User: The target is a DUF4440 domain-containing protein from Actinomycetota: MTDELLALEHAGWKSLCDGTGDEFYGGVMTDDAVMVLANGMVMDRETVTAALGQSPPWARYEIADVRLVPIGRDTAALVYTGTGWRDGDDQPFVGAMSSVYHRTGDRWKLALYQQSAKS

The starting nanobody, numbered sequentially along its chain, is: EVQLLESGGGEVQPGGSLRLSCAASGFTFKSYLLHWYRQAPGKQREWVSTIFPKGLTVYASSVKGRFTISRDNAKNTLYLQMSSLRAEDTAVYYCAKSASDNVLFNGFLYWGQGTLVTVKP

A model of the two together, with the target as the first chain:
Amino acid sequence: MTDELLALEHAGWKSLCDGTGDEFYGGVMTDDAVMVLANGMVMDRETVTAALGQSPPWARYEIADVRLVPIGRDTAALVYTGTGWRDGDDQPFVGAMSSVYHRTGDRWKLALYQQSAKS
Amino acid sequence: EVQLLESGGGEVQPGGSLRLSCAASGFTFKSYLLHWYRQAPGKQREWVSTIFPKGLTVYASSVKGRFTISRDNAKNTLYLQMSSLRAEDTAVYYCAKSASDNVLFNGFLYWGQGTLVTVKP
């Protein structure tokens, strides 16, 4: 479970680095999934995919401090520290992330993404 | 230095319209997400709307269909056209800029001074 969800989280960050995040999140988000950003924005799947089509890519990323929060047999949250770097910047963007995954059949999908600001 | 200056607030009757403007300087205006927030008396500041560099717009459910966010990159100006105004729209309205140009990791926000909109009971 943890290895599968962490692989999905890595695939998501890689898609943000290579400019294919709109395709990745369009495929992995459930129909009614939302992303809740630290700035108060709440975006549904359609809005996320449109927004990512306009977003410049990260140069690289890191995932650290990974914790699995089991909720049920087919539902769990992955909690971690996410770091992203832009080209030419020495200072990364750092956030505390929660990704809630739900499995239908053999496929894990992202149901909720919550970003917390690093204080 | 990032500067954001709102204008266009005032008193209006219910059902009325106002257009807010935000003059921006100190950054590459066209490259960033721009936002409107508002703060009603005694309440926390709340997100109203966002416009992306290439024109995608997103609205809070409470204003969708009544408010229109827009930008003029040649004038470095953000707008909020407010229509069908209600008493609950009474607030100080703030222009805001994300520190980051990444749409999922916005980071710290730069704020304007605010402009007061009063919708009479």

Reply: All structures and outcomes here are a model's predictions, with nothing measured in a lab.

User: Binder K54, in CDR2, rests against target Q54 and hydrogen-bonds to it through its own backbone. What does K54→R do?

Reply: Predicted binding is about the same, so K54 stays. Arginine also lies against Q54, suggesting that either long side chain serves.

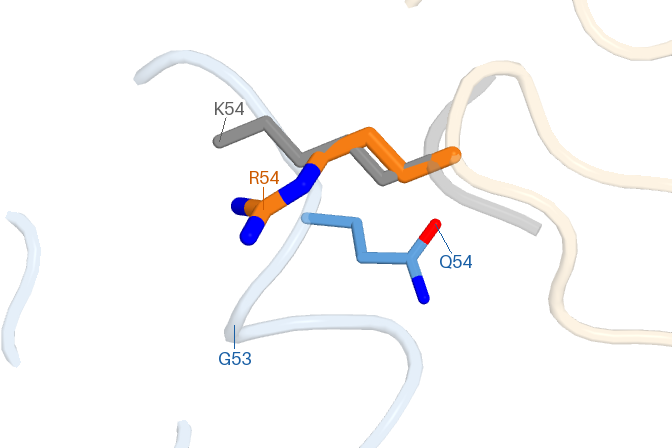
K54→R beside target G53 and Q54, with the old side chain gray, the new one orange and target residues blue. Each close-up shows one of several predicted models, with close polar atoms joined by dashes; the discussion ignores those that don't recur across predictions.

User: In CDR3, N102 contacts target W58. What about N102→H?

Reply: The modelled interface improves greatly, and this mutant becomes the working design. Histidine keeps W58, meets target S55 and hydrogen-bonds to the target's P56 backbone. Its compact polar ring probably suits a spot that rewards both packing and hydrogen bonding.

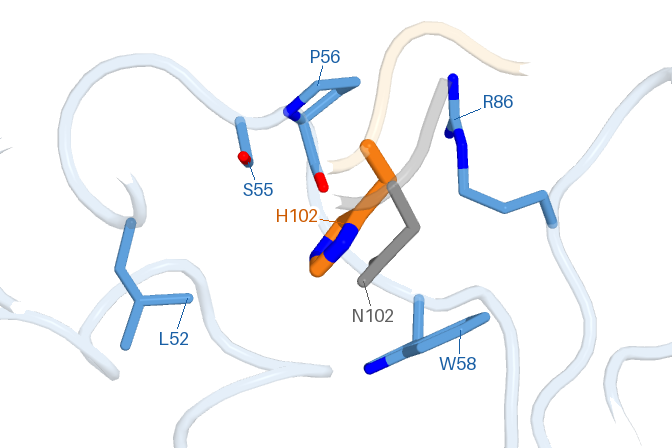
N102→H with target S55, P56 and W58.

User: CDR2's L56 sits against target A50 and A51. How does L56→Q fare?

Reply: Predicted binding is weaker, so leucine stays. Glutamine hydrogen-bonds to target Q54 and the backbone of T47 and A51, but binder H102 loses its bond to target P56. The new bonds apparently fail to compensate.

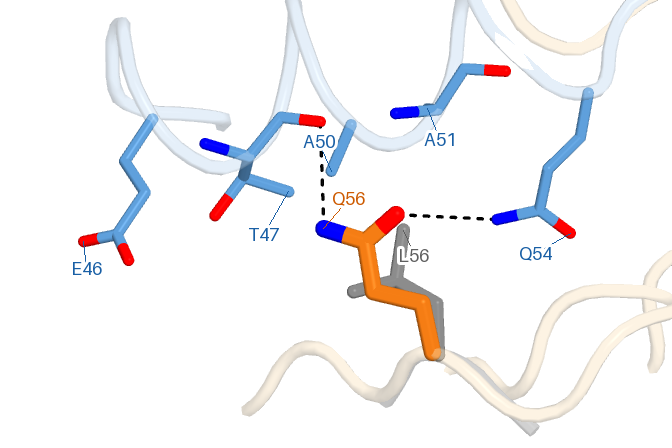
L56→Q with target T47, A50, A51 and Q54.

User: V103 in CDR3 touches target M43 and A51, and its backbone bonds to S55. And V103→P?

Reply: This mutant is far less likely to bind, by the model, and is dropped. Proline contacts target A51, L52 and S55, but the backbone bond disappears, as does binder H102's bond to target P56. Its rigid ring and missing amide hydrogen probably disrupt the loop.

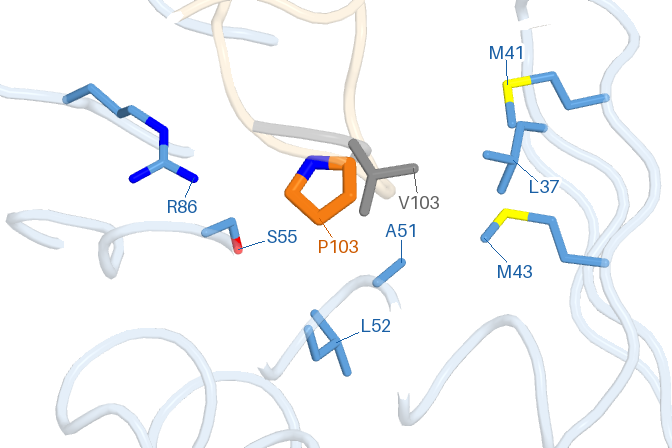
V103→P with target M43, A51, L52 and S55.

User: CDR3's S100 only grazes target R86 and D89. What happens with S100→W?

Reply: The modelled interface deteriorates, so serine remains. Tryptophan lies against target R86, P92 and F93, while binder F105 loses R86 and P92, and H102 loses its hydrogen bond. The large ring may crowd its neighbours.

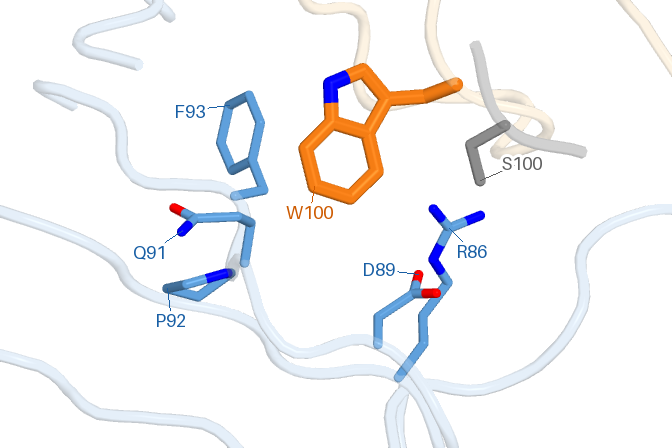
S100→W with target R86, D89, P92 and F93.

User: Next door, binder D101 touches target P56 and forms a salt bridge with R86. What does D101→K do?

Reply: Predicted binding hardly changes, and D101 is retained. Lysine keeps P56 without the salt bridge, while binder H102 adds a bond to the target's P57 backbone. The bridge seems dispensable, or its loss is offset.

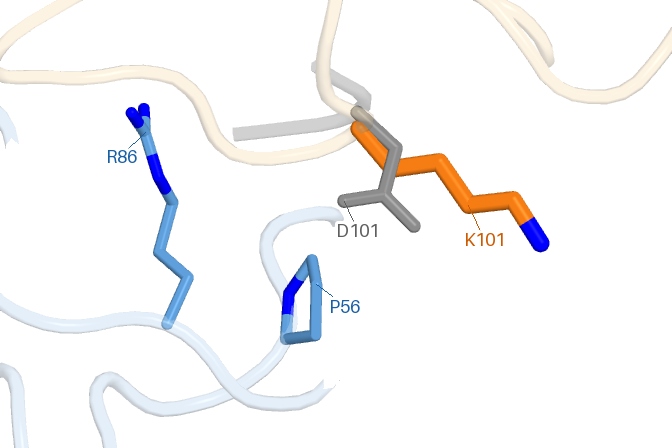
D101→K with target P56 and R86.

User: And D101→W, replacing that same partner of target P56 and R86?

Reply: That swap is predicted to destabilize the complex and is set aside. Tryptophan reaches target P56, P57 and R86, but binder H102 loses its bond to P56. Since lysine is tolerated, bulk is a likelier cause than the lost negative charge.

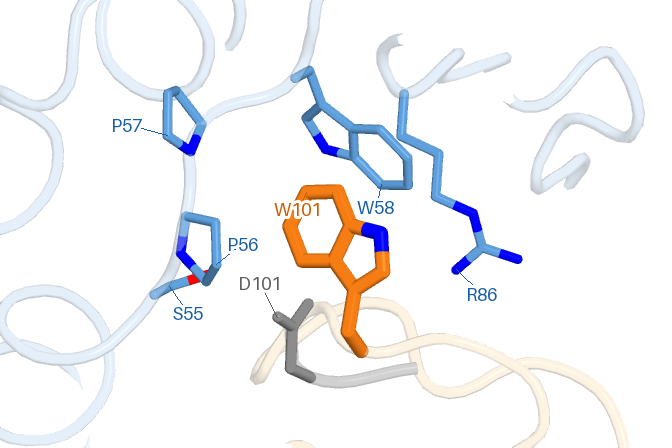
D101→W with target P56, P57 and R86.

User: Binder K54 now simply leans on target Q54. What about K54→G?

Reply: The model makes this mutant less likely to bind, so lysine stays. Glycine bonds to Q54 through its backbone but has no side chain to rest there. Lost packing or extra flexibility could explain why it differs from lysine and arginine.

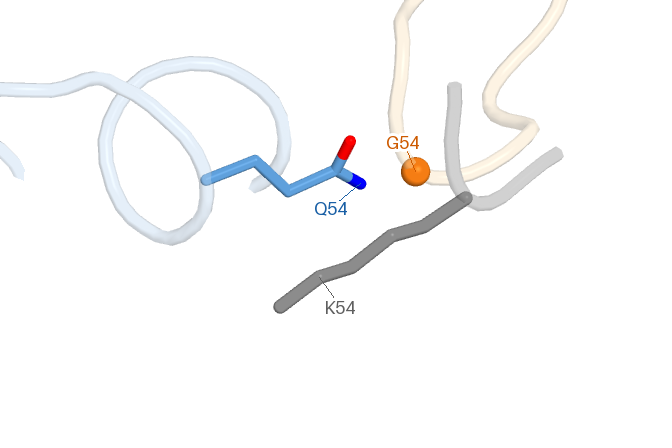
K54→G beside target Q54.

User: L109 in CDR3 just brushes target N39. How does L109→V turn out?

Reply: Predicted binding weakens, and leucine is kept. Valine makes no lasting target contact, binder V58 loses target T47, and binder H102 loses its hydrogen bond. So faint an original contact explains little, and the effect may come through loop shape.

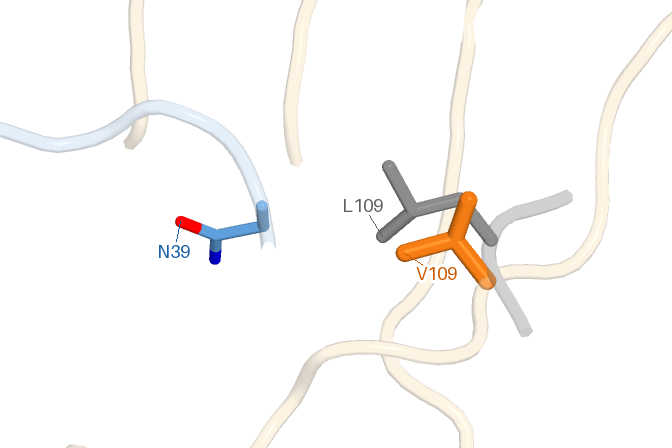
L109→V near target N39.

User: CDR3's A99 has no consistent contact with the target. What comes of A99→R?

Reply: The swap is predicted to stabilize the complex and joins H102 in the working design. Arginine lies along target Q91 and hydrogen-bonds to its backbone. Its reach probably adds an anchor, although binder N106 loses a hydrogen bond to target N39.

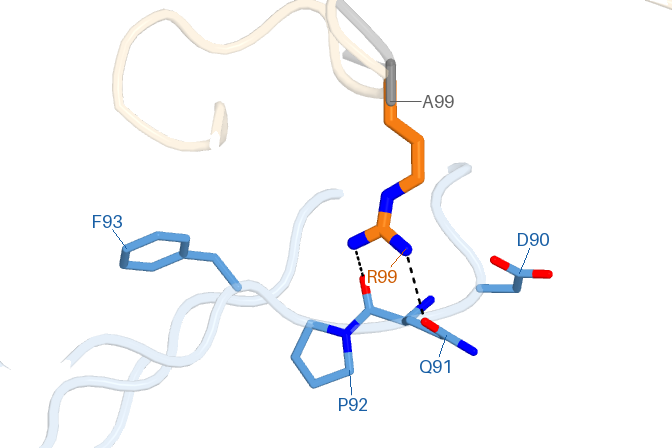
A99→R with target D90, Q91 and P92.

User: Binder H102 bonds to the target's P56 backbone and touches P57 and W58. What about H102→R?

Reply: The modelled interface deteriorates, so histidine stays. Arginine bonds to the target's P57 backbone instead and contacts P56, W58 and R86, while binder L104 loses its bond to target Q115. The shifted bonding and repulsion from R86 may both contribute.

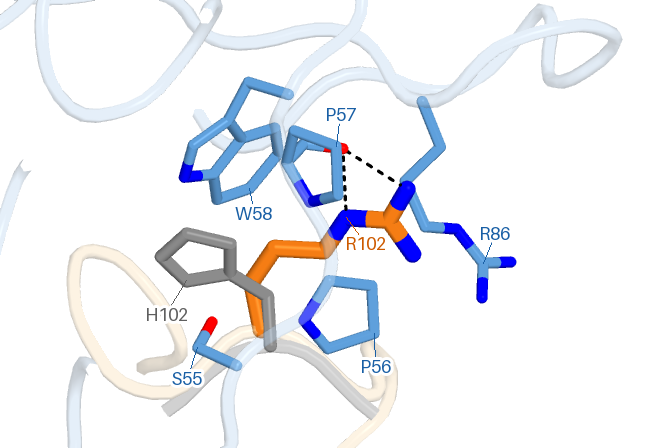
H102→R with target P56, P57, W58 and R86.

User: F105 in CDR3 contacts target W58, R86, D89, P92 and F93. What does F105→G do?

Reply: Predicted binding is stronger, and G105 enters the working design. Glycine only skims target W58 and F93, while binder H102 gains a hydrogen bond to W58. With so much packing lost, the contacts don't readily explain this. Glycine may let the loop settle with less strain.

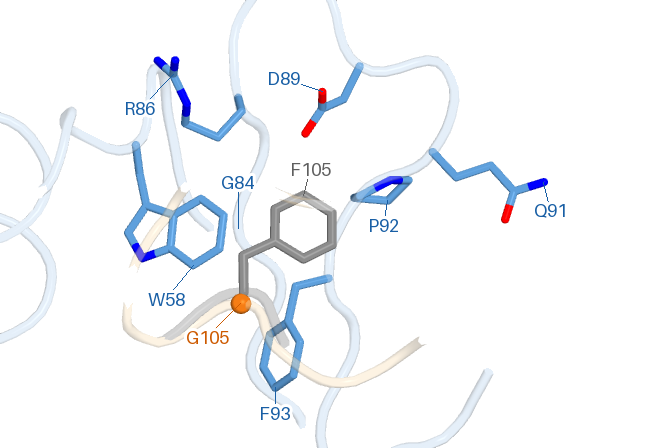
F105→G with target W58, R86, P92 and F93.

User: Binder H102 now touches target P57, W58 and R86, bonding to W58 and the P56 backbone. And H102→K?

Reply: Predicted binding is much weaker, so the swap is discarded. Lysine lies against target P56, P57, W58 and R86 but makes neither hydrogen bond. Asparagine, arginine and lysine all trail histidine, suggesting that its ring places a donor particularly well for P56.

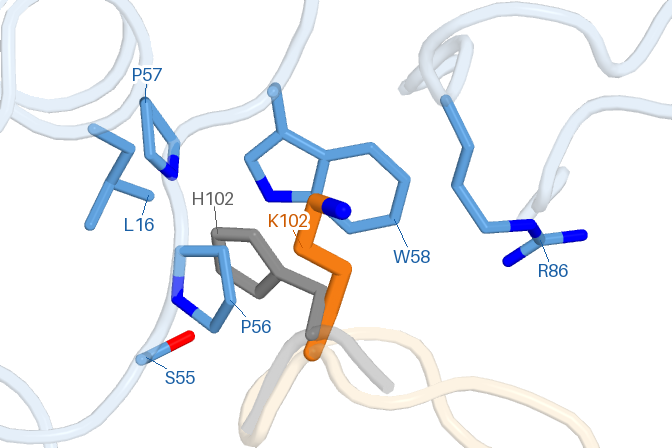
H102→K with target P56, P57, W58 and R86.

User: Binder R99 rests on target Q91 and hydrogen-bonds to it. How does R99→E fare?

Reply: By the model, this mutant is less likely to bind, and arginine remains. Glutamate scarcely reaches Q91. It is shorter, cannot donate a side-chain hydrogen bond when charged, and may be unwelcome near the target's acidic D89 and D90.

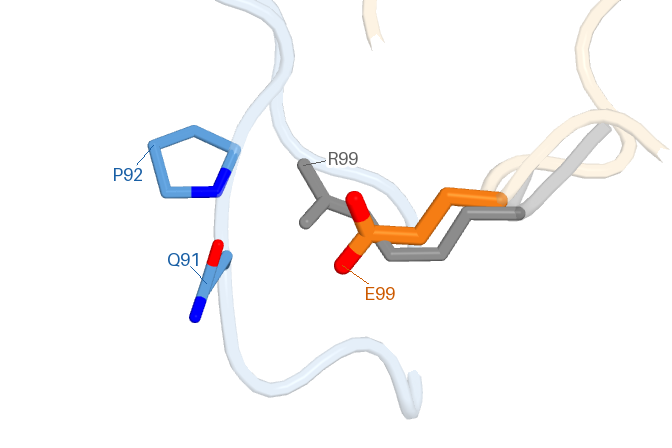
R99→E with target Q91 and P92.

User: Binder K54 again touches target Q54 and bonds to it through its backbone. What does K54→R do in this working design?

Reply: The modelled interface is essentially unchanged, so lysine stays. Arginine preserves both interactions, and the two residues again look interchangeable.

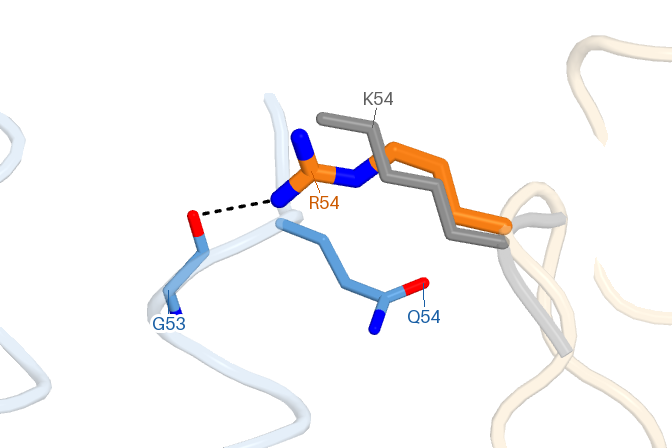
K54→R with target G53 and Q54.

User: CDR3's N106 lies against target N39. What about N106→P?

Reply: Proline is predicted to destabilize the complex and is not kept. It touches target L37 as well as N39, but binder L109 loses its contact with N39. Restricting the backbone may cost more than the added packing returns.

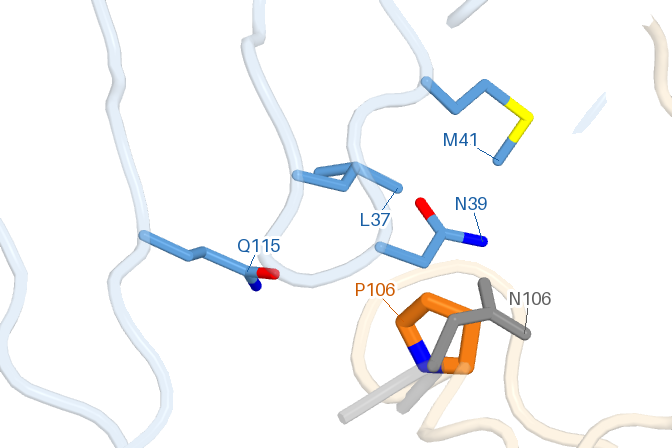
N106→P with target L37 and N39.

User: F52 in CDR2 contacts target M41, A51 and Q54. What happens with F52→L?

Reply: The modelled interface improves, and L52 joins the working design. Leucine keeps A51 and Q54 but gives up M41. Binder L104 gains target M35, while binder V103 loses target L52. The smaller side chain may let the loops seat better, though the contacts leave this uncertain.

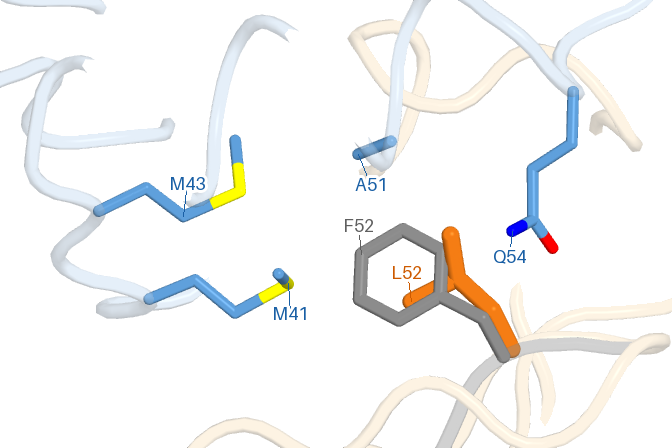
F52→L with target M41, A51 and Q54.

User: Which design comes out best overall?

Reply: The one carrying F52→L, A99→R, N102→H and F105→G. It has a confidently predicted interface and, by the model, is far more likely to bind than the starting nanobody.

Its sequence is: EVQLLESGGGEVQPGGSLRLSCAASGFTFKSYLLHWYRQAPGKQREWVSTILPKGLTVYASSVKGRFTISRDNAKNTLYLQMSSLRAEDTAVYYCAKSRSDHVLGNGFLYWGQGTLVTVKP

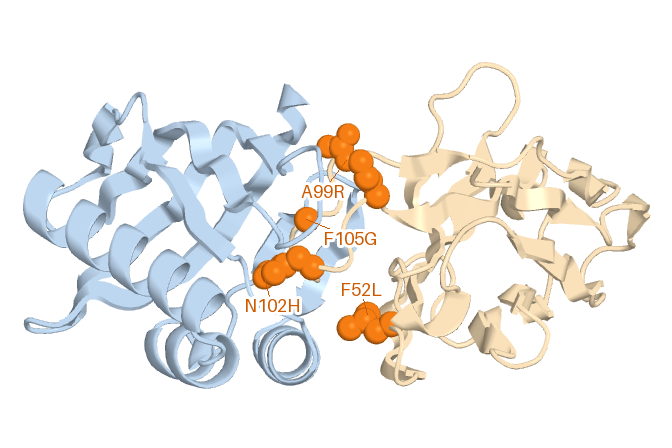
The whole final complex, with the target pale blue, the binder pale orange and the side chains changed from the start as orange spheres.

User: What does this target want from a binder?

Reply: The predictions favor histidine at binder position 102, bonded to the target's P56 backbone beside W58. Many of the swaps that weaken predicted binding lose that bond, even when they add contacts of their own. They also favor a long hydrogen-bond donor at 99 reaching target Q91, valine over proline at 103, glycine over phenylalanine at 105, leucine at 52 and 56 against the target helix around A51, and lysine or arginine at 54. Position 101 tolerates either charge.

In the final model, binder L104 sits among the target's hydrophobic L16, M35, L37 and L52, while binder Y37, W47, T50 and V58 cover target N39 to M41, though no swap tests these positions.

The predictions argue against proline at binder positions 103 and 106, tryptophan at 100 and 101, long positive side chains at 102, glutamate at 99, glutamine at 56, and shortening 54 to glycine or 109 to valine.